# Sequence edits in a minibinder against a TfoX N-terminal domain-containing protein

The target was a TfoX N-terminal domain-containing protein, possibly a single domain of it. Its site spanned strands and loops, where a lysine and several arginines lay among methionine, leucine and phenylalanine side chains.

Target sequence: MALDQELVLRLTELLADEPDIGEKRMFGGHAFLVGGHLTVAASRTGGLLVRVDPDEAPALLERDGVEPMVMRGREMRNWLHVAPEAIRSKRQLQPWVRRAVAFVRGL

Starting binder sequence: HLSEEEILKLDEIFEEEVFDAIEEVEKKYGIDLLSKFKDEDMRKMVKLSDEYIEKGLIKNRKDARKKAKKFVEDFLARQ

Folding the sequences together gives this model.
Amino acid sequence: MALDQELVLRLTELLADEPDIGEKRMFGGHAFLVGGHLTVAASRTGGLLVRVDPDEAPALLERDGVEPMVMRGREMRNWLHVAPEAIRSKRQLQPWVRRAVAFVRGL
Amino acid sequence: HLSEEEILKLDEIFEEEVFDAIEEVEKKYGIDLLSKFKDEDMRKMVKLSDEYIEKGLIKNRKDARKKAKKFVEDFLARQ
């Protein structure tokens, strides 16, 4: 399997206490659904795919290692790709996961 | 009973075929359909994928392509 299995396990652990969690292979990676909403994913090529509030995206994109998620040559406006080096520690990864969960819970 | 890995693979195939079908429609009619694919449509895609796989209606890429084209036709009709 070409997926980042370590990241999948890390995301599974961070989401362990969330109700209504689903998993799918989507976006060329391993995606997690919260309350039926696609929320985060481990990218096939490495890094985190994360859904964010569109109003927050411009500021987040200024951070090192953060870029728009690109799928089939198109930017997915509600999604960011966060490079592996920007999420190496739990302290770095957990805020992204919490941000995405908070956003989808507000939908 | 399919294993979790087999289900995930079929989900991936169905998603690929859905976005392939969207691209085909966009090229055929010269439109931007992907930008209209909202959270609600994504949730419908996920729900249908689960249903089709559970009922054995998608077992391979050929099955997935047929179901994906129908999904995209219905999506287009709602626009």

The 79-residue binder met the site with two helices and the loop between them. Each mutant was made from, and compared with, the working design, meaning the best design up to that point. All structures and effects of edits were computational predictions, not measurements.

## Mutant 1

With p.Leu8Asp/p.Phe19Asp, computed binding went down sharply. In the first helix, Leu8 had rested against target Lys24 and Arg25, and Phe19 against target Met71 and Arg72. The mutant could not be placed reliably. Short, charged aspartates may have sacrificed this packing, although the two edits were not separated.

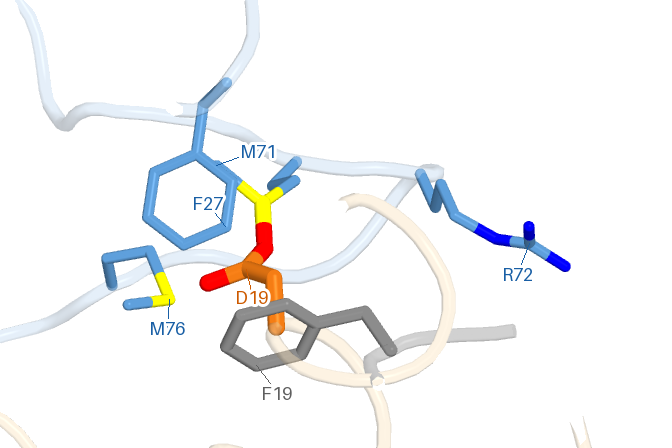
The p.Phe19Asp edit, old side chain in gray and new in orange, with target Phe27, Met71, Arg72 and Met76 in blue. Only one of the repeated predictions is pictured each time, with dashes for its possible hydrogen bonds; the text follows the consensus of the predictions, so the two can differ.

## Mutant 2

The p.Asp39Trp mutant came out behind in the prediction. Asp39, in the second helix, had formed a hydrogen bond with target His37 and a salt bridge with target Arg51. No dependable binding arrangement emerged for tryptophan, whose bulky, neutral ring probably suited these polar partners poorly.

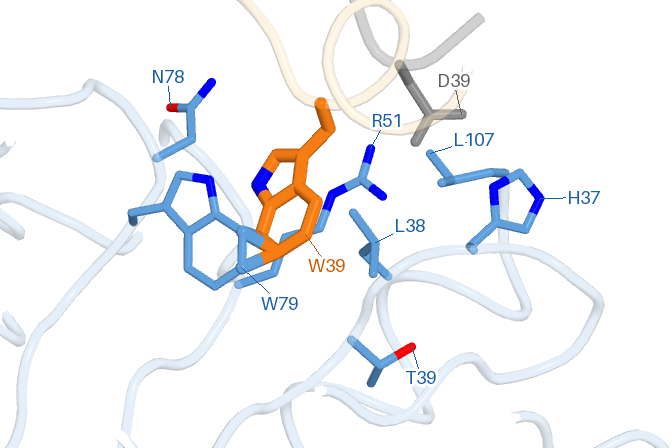
The p.Asp39Trp edit with target His37, Arg51 and Trp79.

## Mutant 3

Computed binding fell steeply with p.Glu15Leu/p.Asp39Asn/p.Arg43His. Glu15 had hydrogen-bonded to the backbone of target Phe27, Asp39 had paired with target Arg51, and Arg43 had leaned on target His37. Leucine cannot make that hydrogen bond and asparagine lacks the charge, but the mutant's uncertain placement left the cause open.

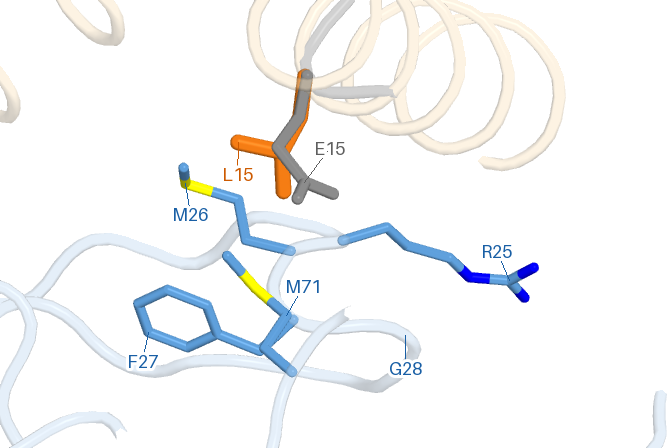
The p.Glu15Leu edit, overlaid on the earlier design's pose, with target Met26, Phe27 and Met71.

## Mutant 4

The p.Lys38Leu edit left computed binding about level and was not kept. Loop residue Lys38 had lacked a consistent partner, whereas leucine reached target Met71 and Met76. The binder also gained packing against target Phe27, but its Glu12 lost target Arg25 and Arg44, so gains and losses may have cancelled.

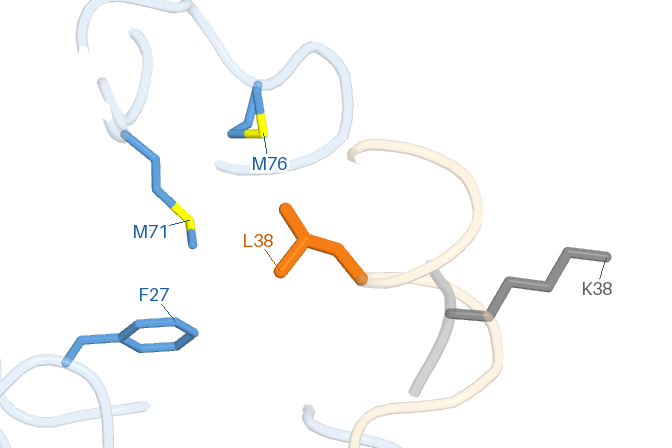
The p.Lys38Leu edit, with the old binder overlaid on the new pose, beside target Phe27, Met71 and Met76.

## Mutant 5

The prediction put p.Asp11Gly/p.Glu15Lys/p.Glu26Asp far behind. Asp11 and Glu26 had formed salt bridges with target Lys24 and Arg74, respectively, and Glu15 had bonded to the target backbone. No reliable complex emerged. Charge reversal near a basic surface, a helix-loosening glycine or aspartate's shorter reach could each have contributed.

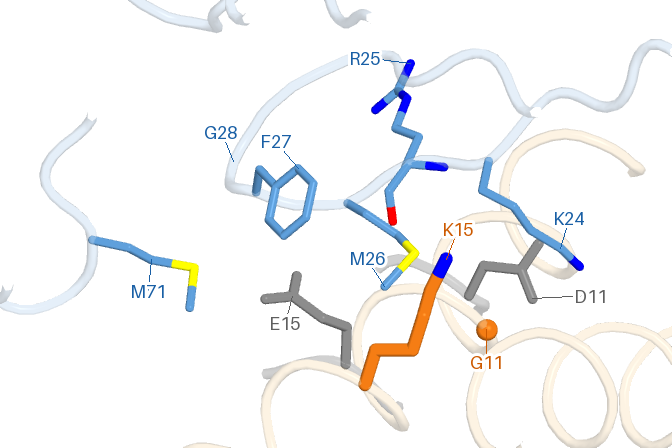
The p.Glu15Lys/p.Asp11Gly edits, overlaid on the earlier design's pose, with target Lys24, Arg25 and Phe27.

## Mutant 6

With p.Leu8Glu, computed binding went up, and this mutant became the working design. Leu8 had lain against target Lys24 and Arg25. Glutamate kept the packing against that arginine and added a salt bridge to it, suggesting that a long acidic side chain could supply both contact surface and complementary charge.

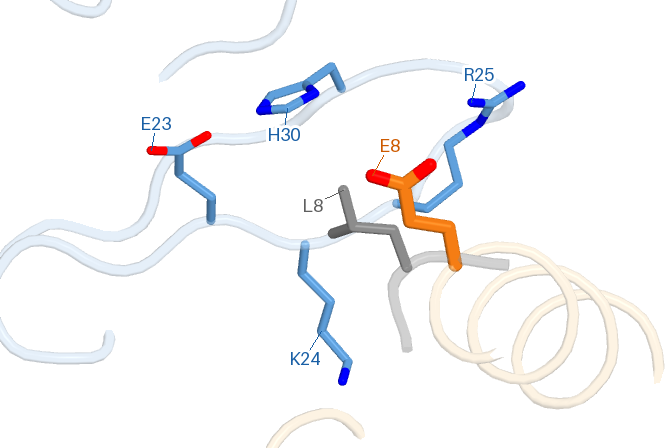
The p.Leu8Glu edit with target Lys24 and Arg25.

## Mutant 7

The p.Leu34Arg edit sent computed binding far down. Leu34, in the binder's loop, had nestled against target Arg74, and the mutant had no trustworthy placement. Repulsion between the two arginines was a plausible cause.

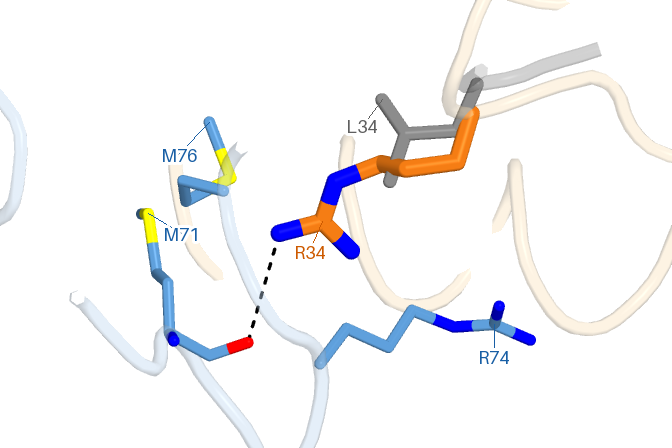
The p.Leu34Arg edit with target Met71, Arg74 and Met76.

## Mutant 8

On its own, p.Asp39Asn came out behind in the prediction. Asp39 had engaged target His37 and Arg51, while the mutant's contacts could not be assigned with confidence. Because asparagine is similar in size but neutral, the result pointed to a role for the negative charge.

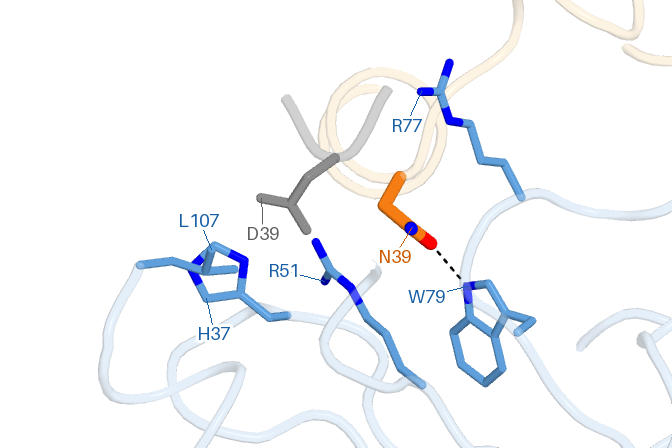
The p.Asp39Asn edit with target His37 and Arg51.

## Mutant 9

Computed binding rose greatly with p.Glu15Met/p.Met45Tyr, and both edits entered the working design. Met15 exchanged glutamate's hydrogen bond to the target backbone for nonpolar contact with target Phe27 and Met71. Tyr45 settled against target Met26, which Met45 had only grazed. Binder Ser49 also gained a hydrogen bond to target Lys24, although Glu12 and Met42 of the binder lost contacts. Better hydrophobic packing was a likely reason, but neither edit was isolated.

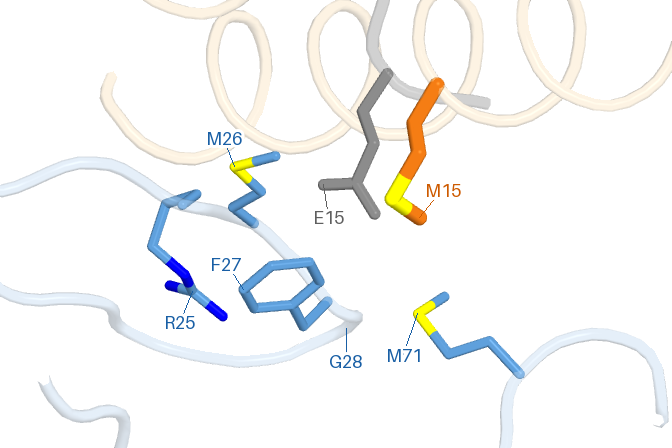
The p.Glu15Met edit with target Met26, Phe27 and Met71.

## Mutant 10

The p.Asp11Pro/p.Glu16Leu/p.Asp32Glu mutant finished far behind in the prediction. Asp11 and Asp32 had paired with target Lys24 and Arg74, respectively, and the backbone of binder Glu16 had bonded to target Arg72. The new arrangement was uncertain. Proline may have distorted the first helix, though the other edits could also have mattered.

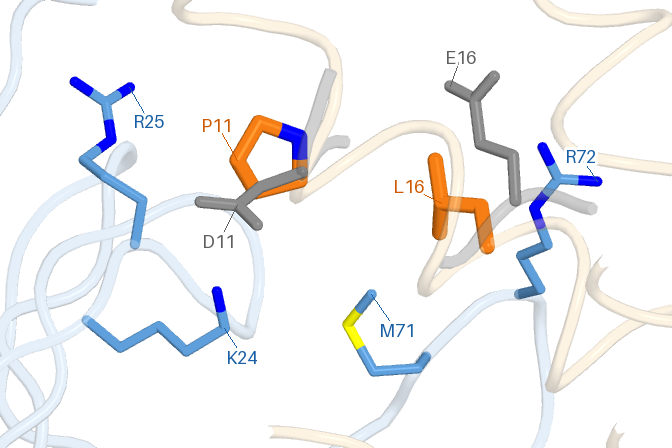
The p.Asp11Pro/p.Glu16Leu edits with target Lys24, Arg25, Met71 and Arg72.

## Mutant 11

After p.Asp11Tyr/p.Asp39Tyr, computed binding dropped sharply. The aspartates had formed salt bridges with target Lys24 and Arg51, which neutral tyrosines cannot reproduce. No reliable placement was found, consistent with the earlier replacements of Asp39.

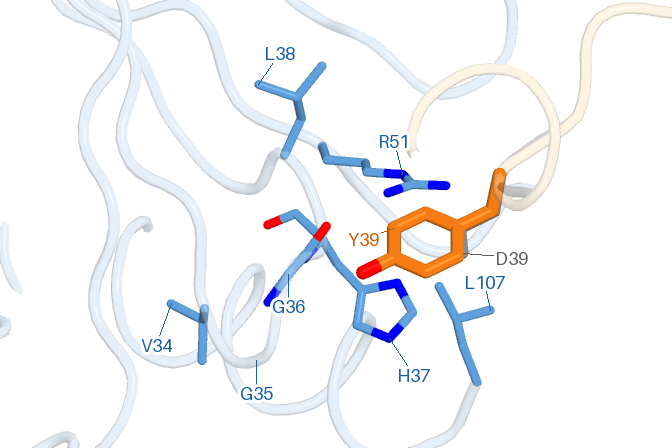
The p.Asp39Tyr edit, overlaid on the earlier design's pose, with target His37, Arg51 and Leu107.

## Mutant 12

The prediction placed p.Met15Glu/p.Leu34Ala/p.Asp39Asn behind the working design. Glu15 traded methionine's packing for a hydrogen bond to the backbone of target Phe27, and Ala34 still touched target Arg74. Asn39 hydrogen-bonded to target His37 and Arg51 without a salt bridge, a loss that probably contributed, given mutant 8.

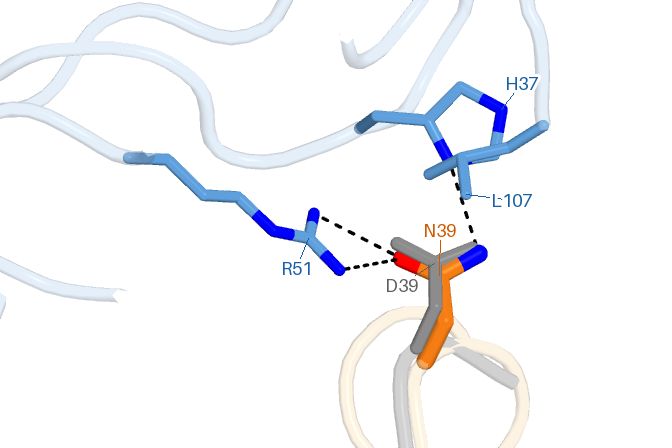
The p.Asp39Asn edit with target His37, Arg51 and Leu107.

## Mutant 13

With p.Asp32Pro/p.Asp50Ile, computed binding went down. Pro32 gave up a salt bridge to target Arg74, and Ile50, in the second helix, touched target Lys24 without pairing with its charge. Binder Glu23 also lost its bridge to target Arg72. Poorer charge complementarity was the likely explanation.

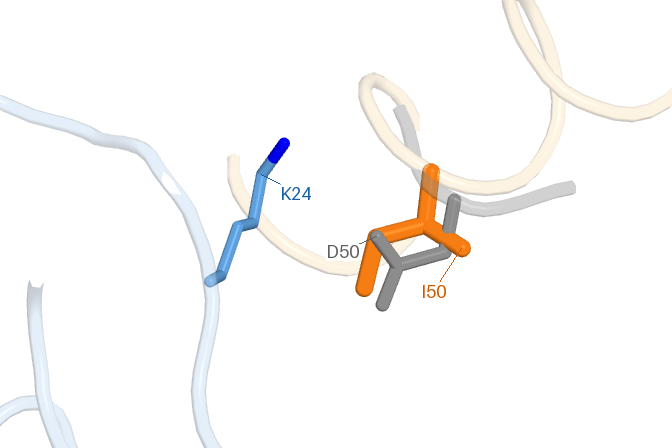
The p.Asp50Ile edit with target Lys24.

## Mutant 14

The p.Glu8Gln/p.Asp32Trp/p.Arg43Thr mutant trailed by a wide margin in the prediction. Gln8 stayed against target Arg25 and Trp32 only brushed target Arg74, with both salt bridges gone. Thr43 replaced packing against target Gly36 and His37 with a hydrogen bond to that glycine's backbone. The lost charge pairs may have outweighed this new bond.

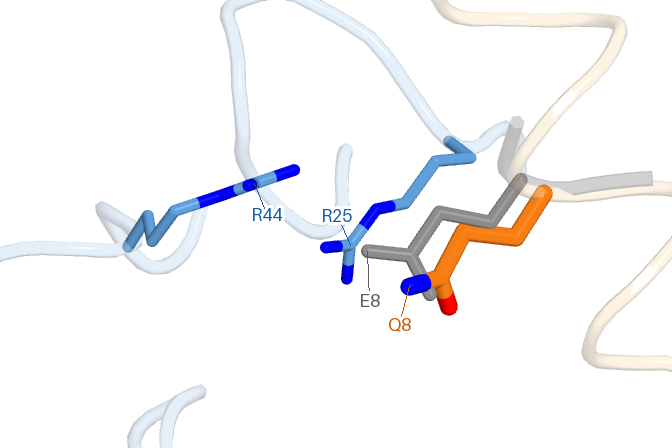
The p.Glu8Gln edit with target Arg25 and Arg44.

## Mutant 15

Computed binding was essentially unchanged by p.Glu40Lys, which was not carried forward. Neither side chain at this second-helix position made lasting contact with the target, which probably explained why charge reversal was tolerated right beside binder Asp39.

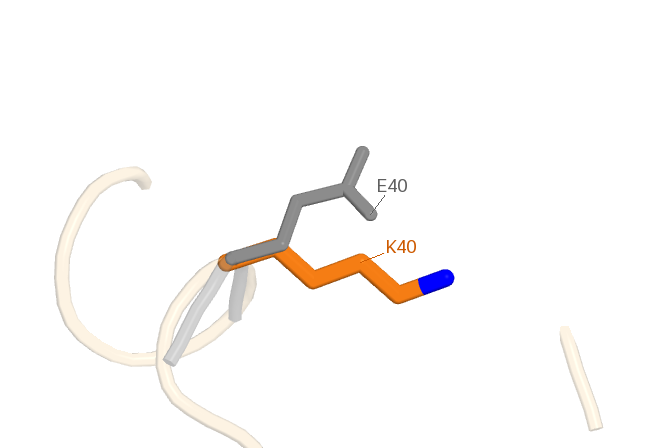
The p.Glu40Lys edit, with no target residue near enough to be drawn.

## Mutant 16

The p.Met15Glu/p.Ala21Leu/p.Leu34Phe mutant came out ahead in the prediction and became the working design. Phe34 kept leucine's contact with target Arg74 and extended to target Met76. Glu15 regained its bond to the backbone of target Phe27 while touching target Met26 and Met71. Leu21, like alanine, had no regular target partner, and binder Glu8 lost its salt bridge. The aromatic ring's wider reach may have helped, but its effect was not isolated.

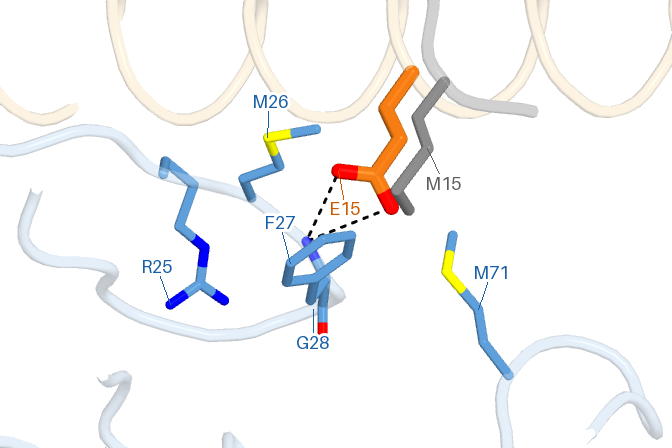
The p.Met15Glu edit with target Met26, Phe27 and Met71.

## Mutant 17

With p.Glu12Gln/p.Phe34Ile/p.Asp39Gln, computed binding went far down. Gln12 lost a marginal contact with target Arg44, and Ile34 did not reach target Met76. Gln39 hydrogen-bonded to target Arg51 and the backbone of target Leu38, but the salt bridge disappeared. Binder Glu15 also lost packing, so both charge and nonpolar contact may have been involved.

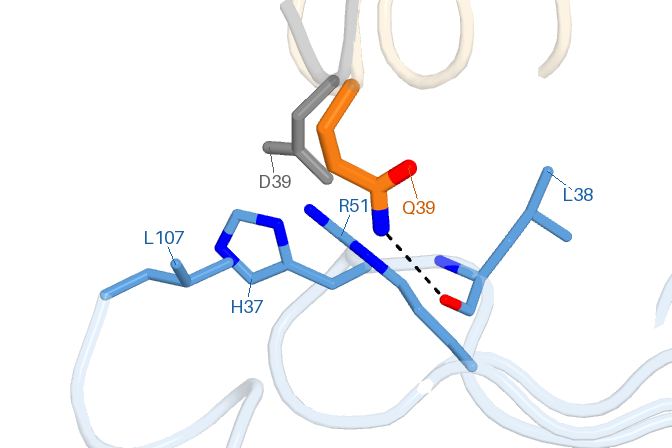
The p.Asp39Gln edit with target His37, Leu38 and Arg51.

## Mutant 18

The p.Asp11Asn mutant drew roughly level in the prediction and was not adopted. A hydrogen bond replaced the salt bridge to target Lys24, and binder Glu15 lost contact with target Met26. Binder Glu8 regained its bridge to target Arg25, possibly compensating.

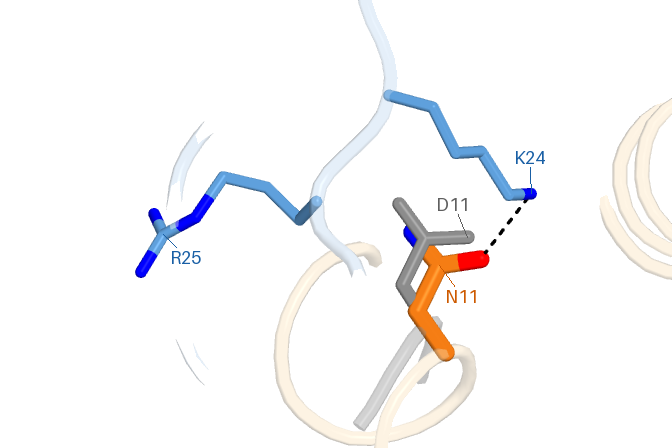
The p.Asp11Asn edit with target Lys24 and Arg25.

## Final design and interface preferences

Mutant 16 was the best overall. It differed from the start by p.Leu8Glu/p.Ala21Leu/p.Leu34Phe/p.Met45Tyr and came out far ahead of it in the prediction, with a confidently modelled interface.

Final binder sequence: HLSEEEIEKLDEIFEEEVFDLIEEVEKKYGIDLFSKFKDEDMRKYVKLSDEYIEKGLIKNRKDARKKAKKFVEDFLARQ

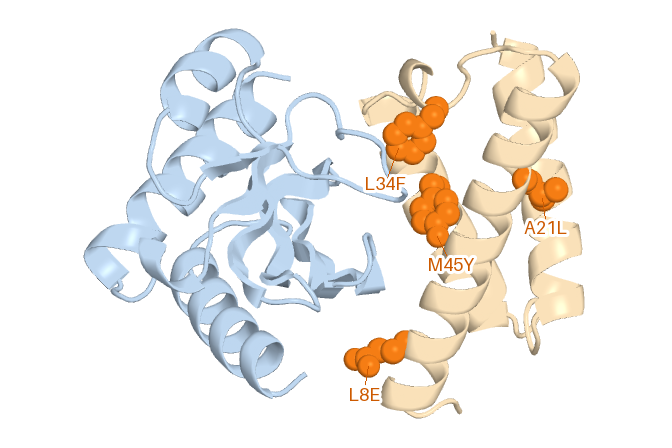
The whole final complex, with the target in pale blue, the binder in pale orange and side chains that differ from the start as orange spheres.

The predictions favored acidic side chains facing the target's basic residues. The clearest case was binder Asp39, beside target His37 and Arg51, since every mutant replacing it fell behind. Glutamate was preferred to leucine at binder position 8, against target Arg25. In the final model, binder Asp20 and Glu23 paired with target Arg72, binder Glu26 and Asp32 with target Arg74, and binder Asp11 and Asp50 with target Lys24, although asparagine served about as well at position 11.

The favored designs also covered the site's nonpolar residues. Binder Phe19, Phe34 and Tyr45 set aromatic rings against target Met71, Met76 and Met26, respectively, though none was tested alone. Binder Met42 and Val46 covered target leucines, and position 15 accommodated either glutamate or methionine.

The predictions argued against neutralizing binder Asp39 or placing arginine at position 34. Less directly, combined edits cautioned against glycine or proline at position 11, lysine at 15, aspartate at 19, and removing several salt bridges at once.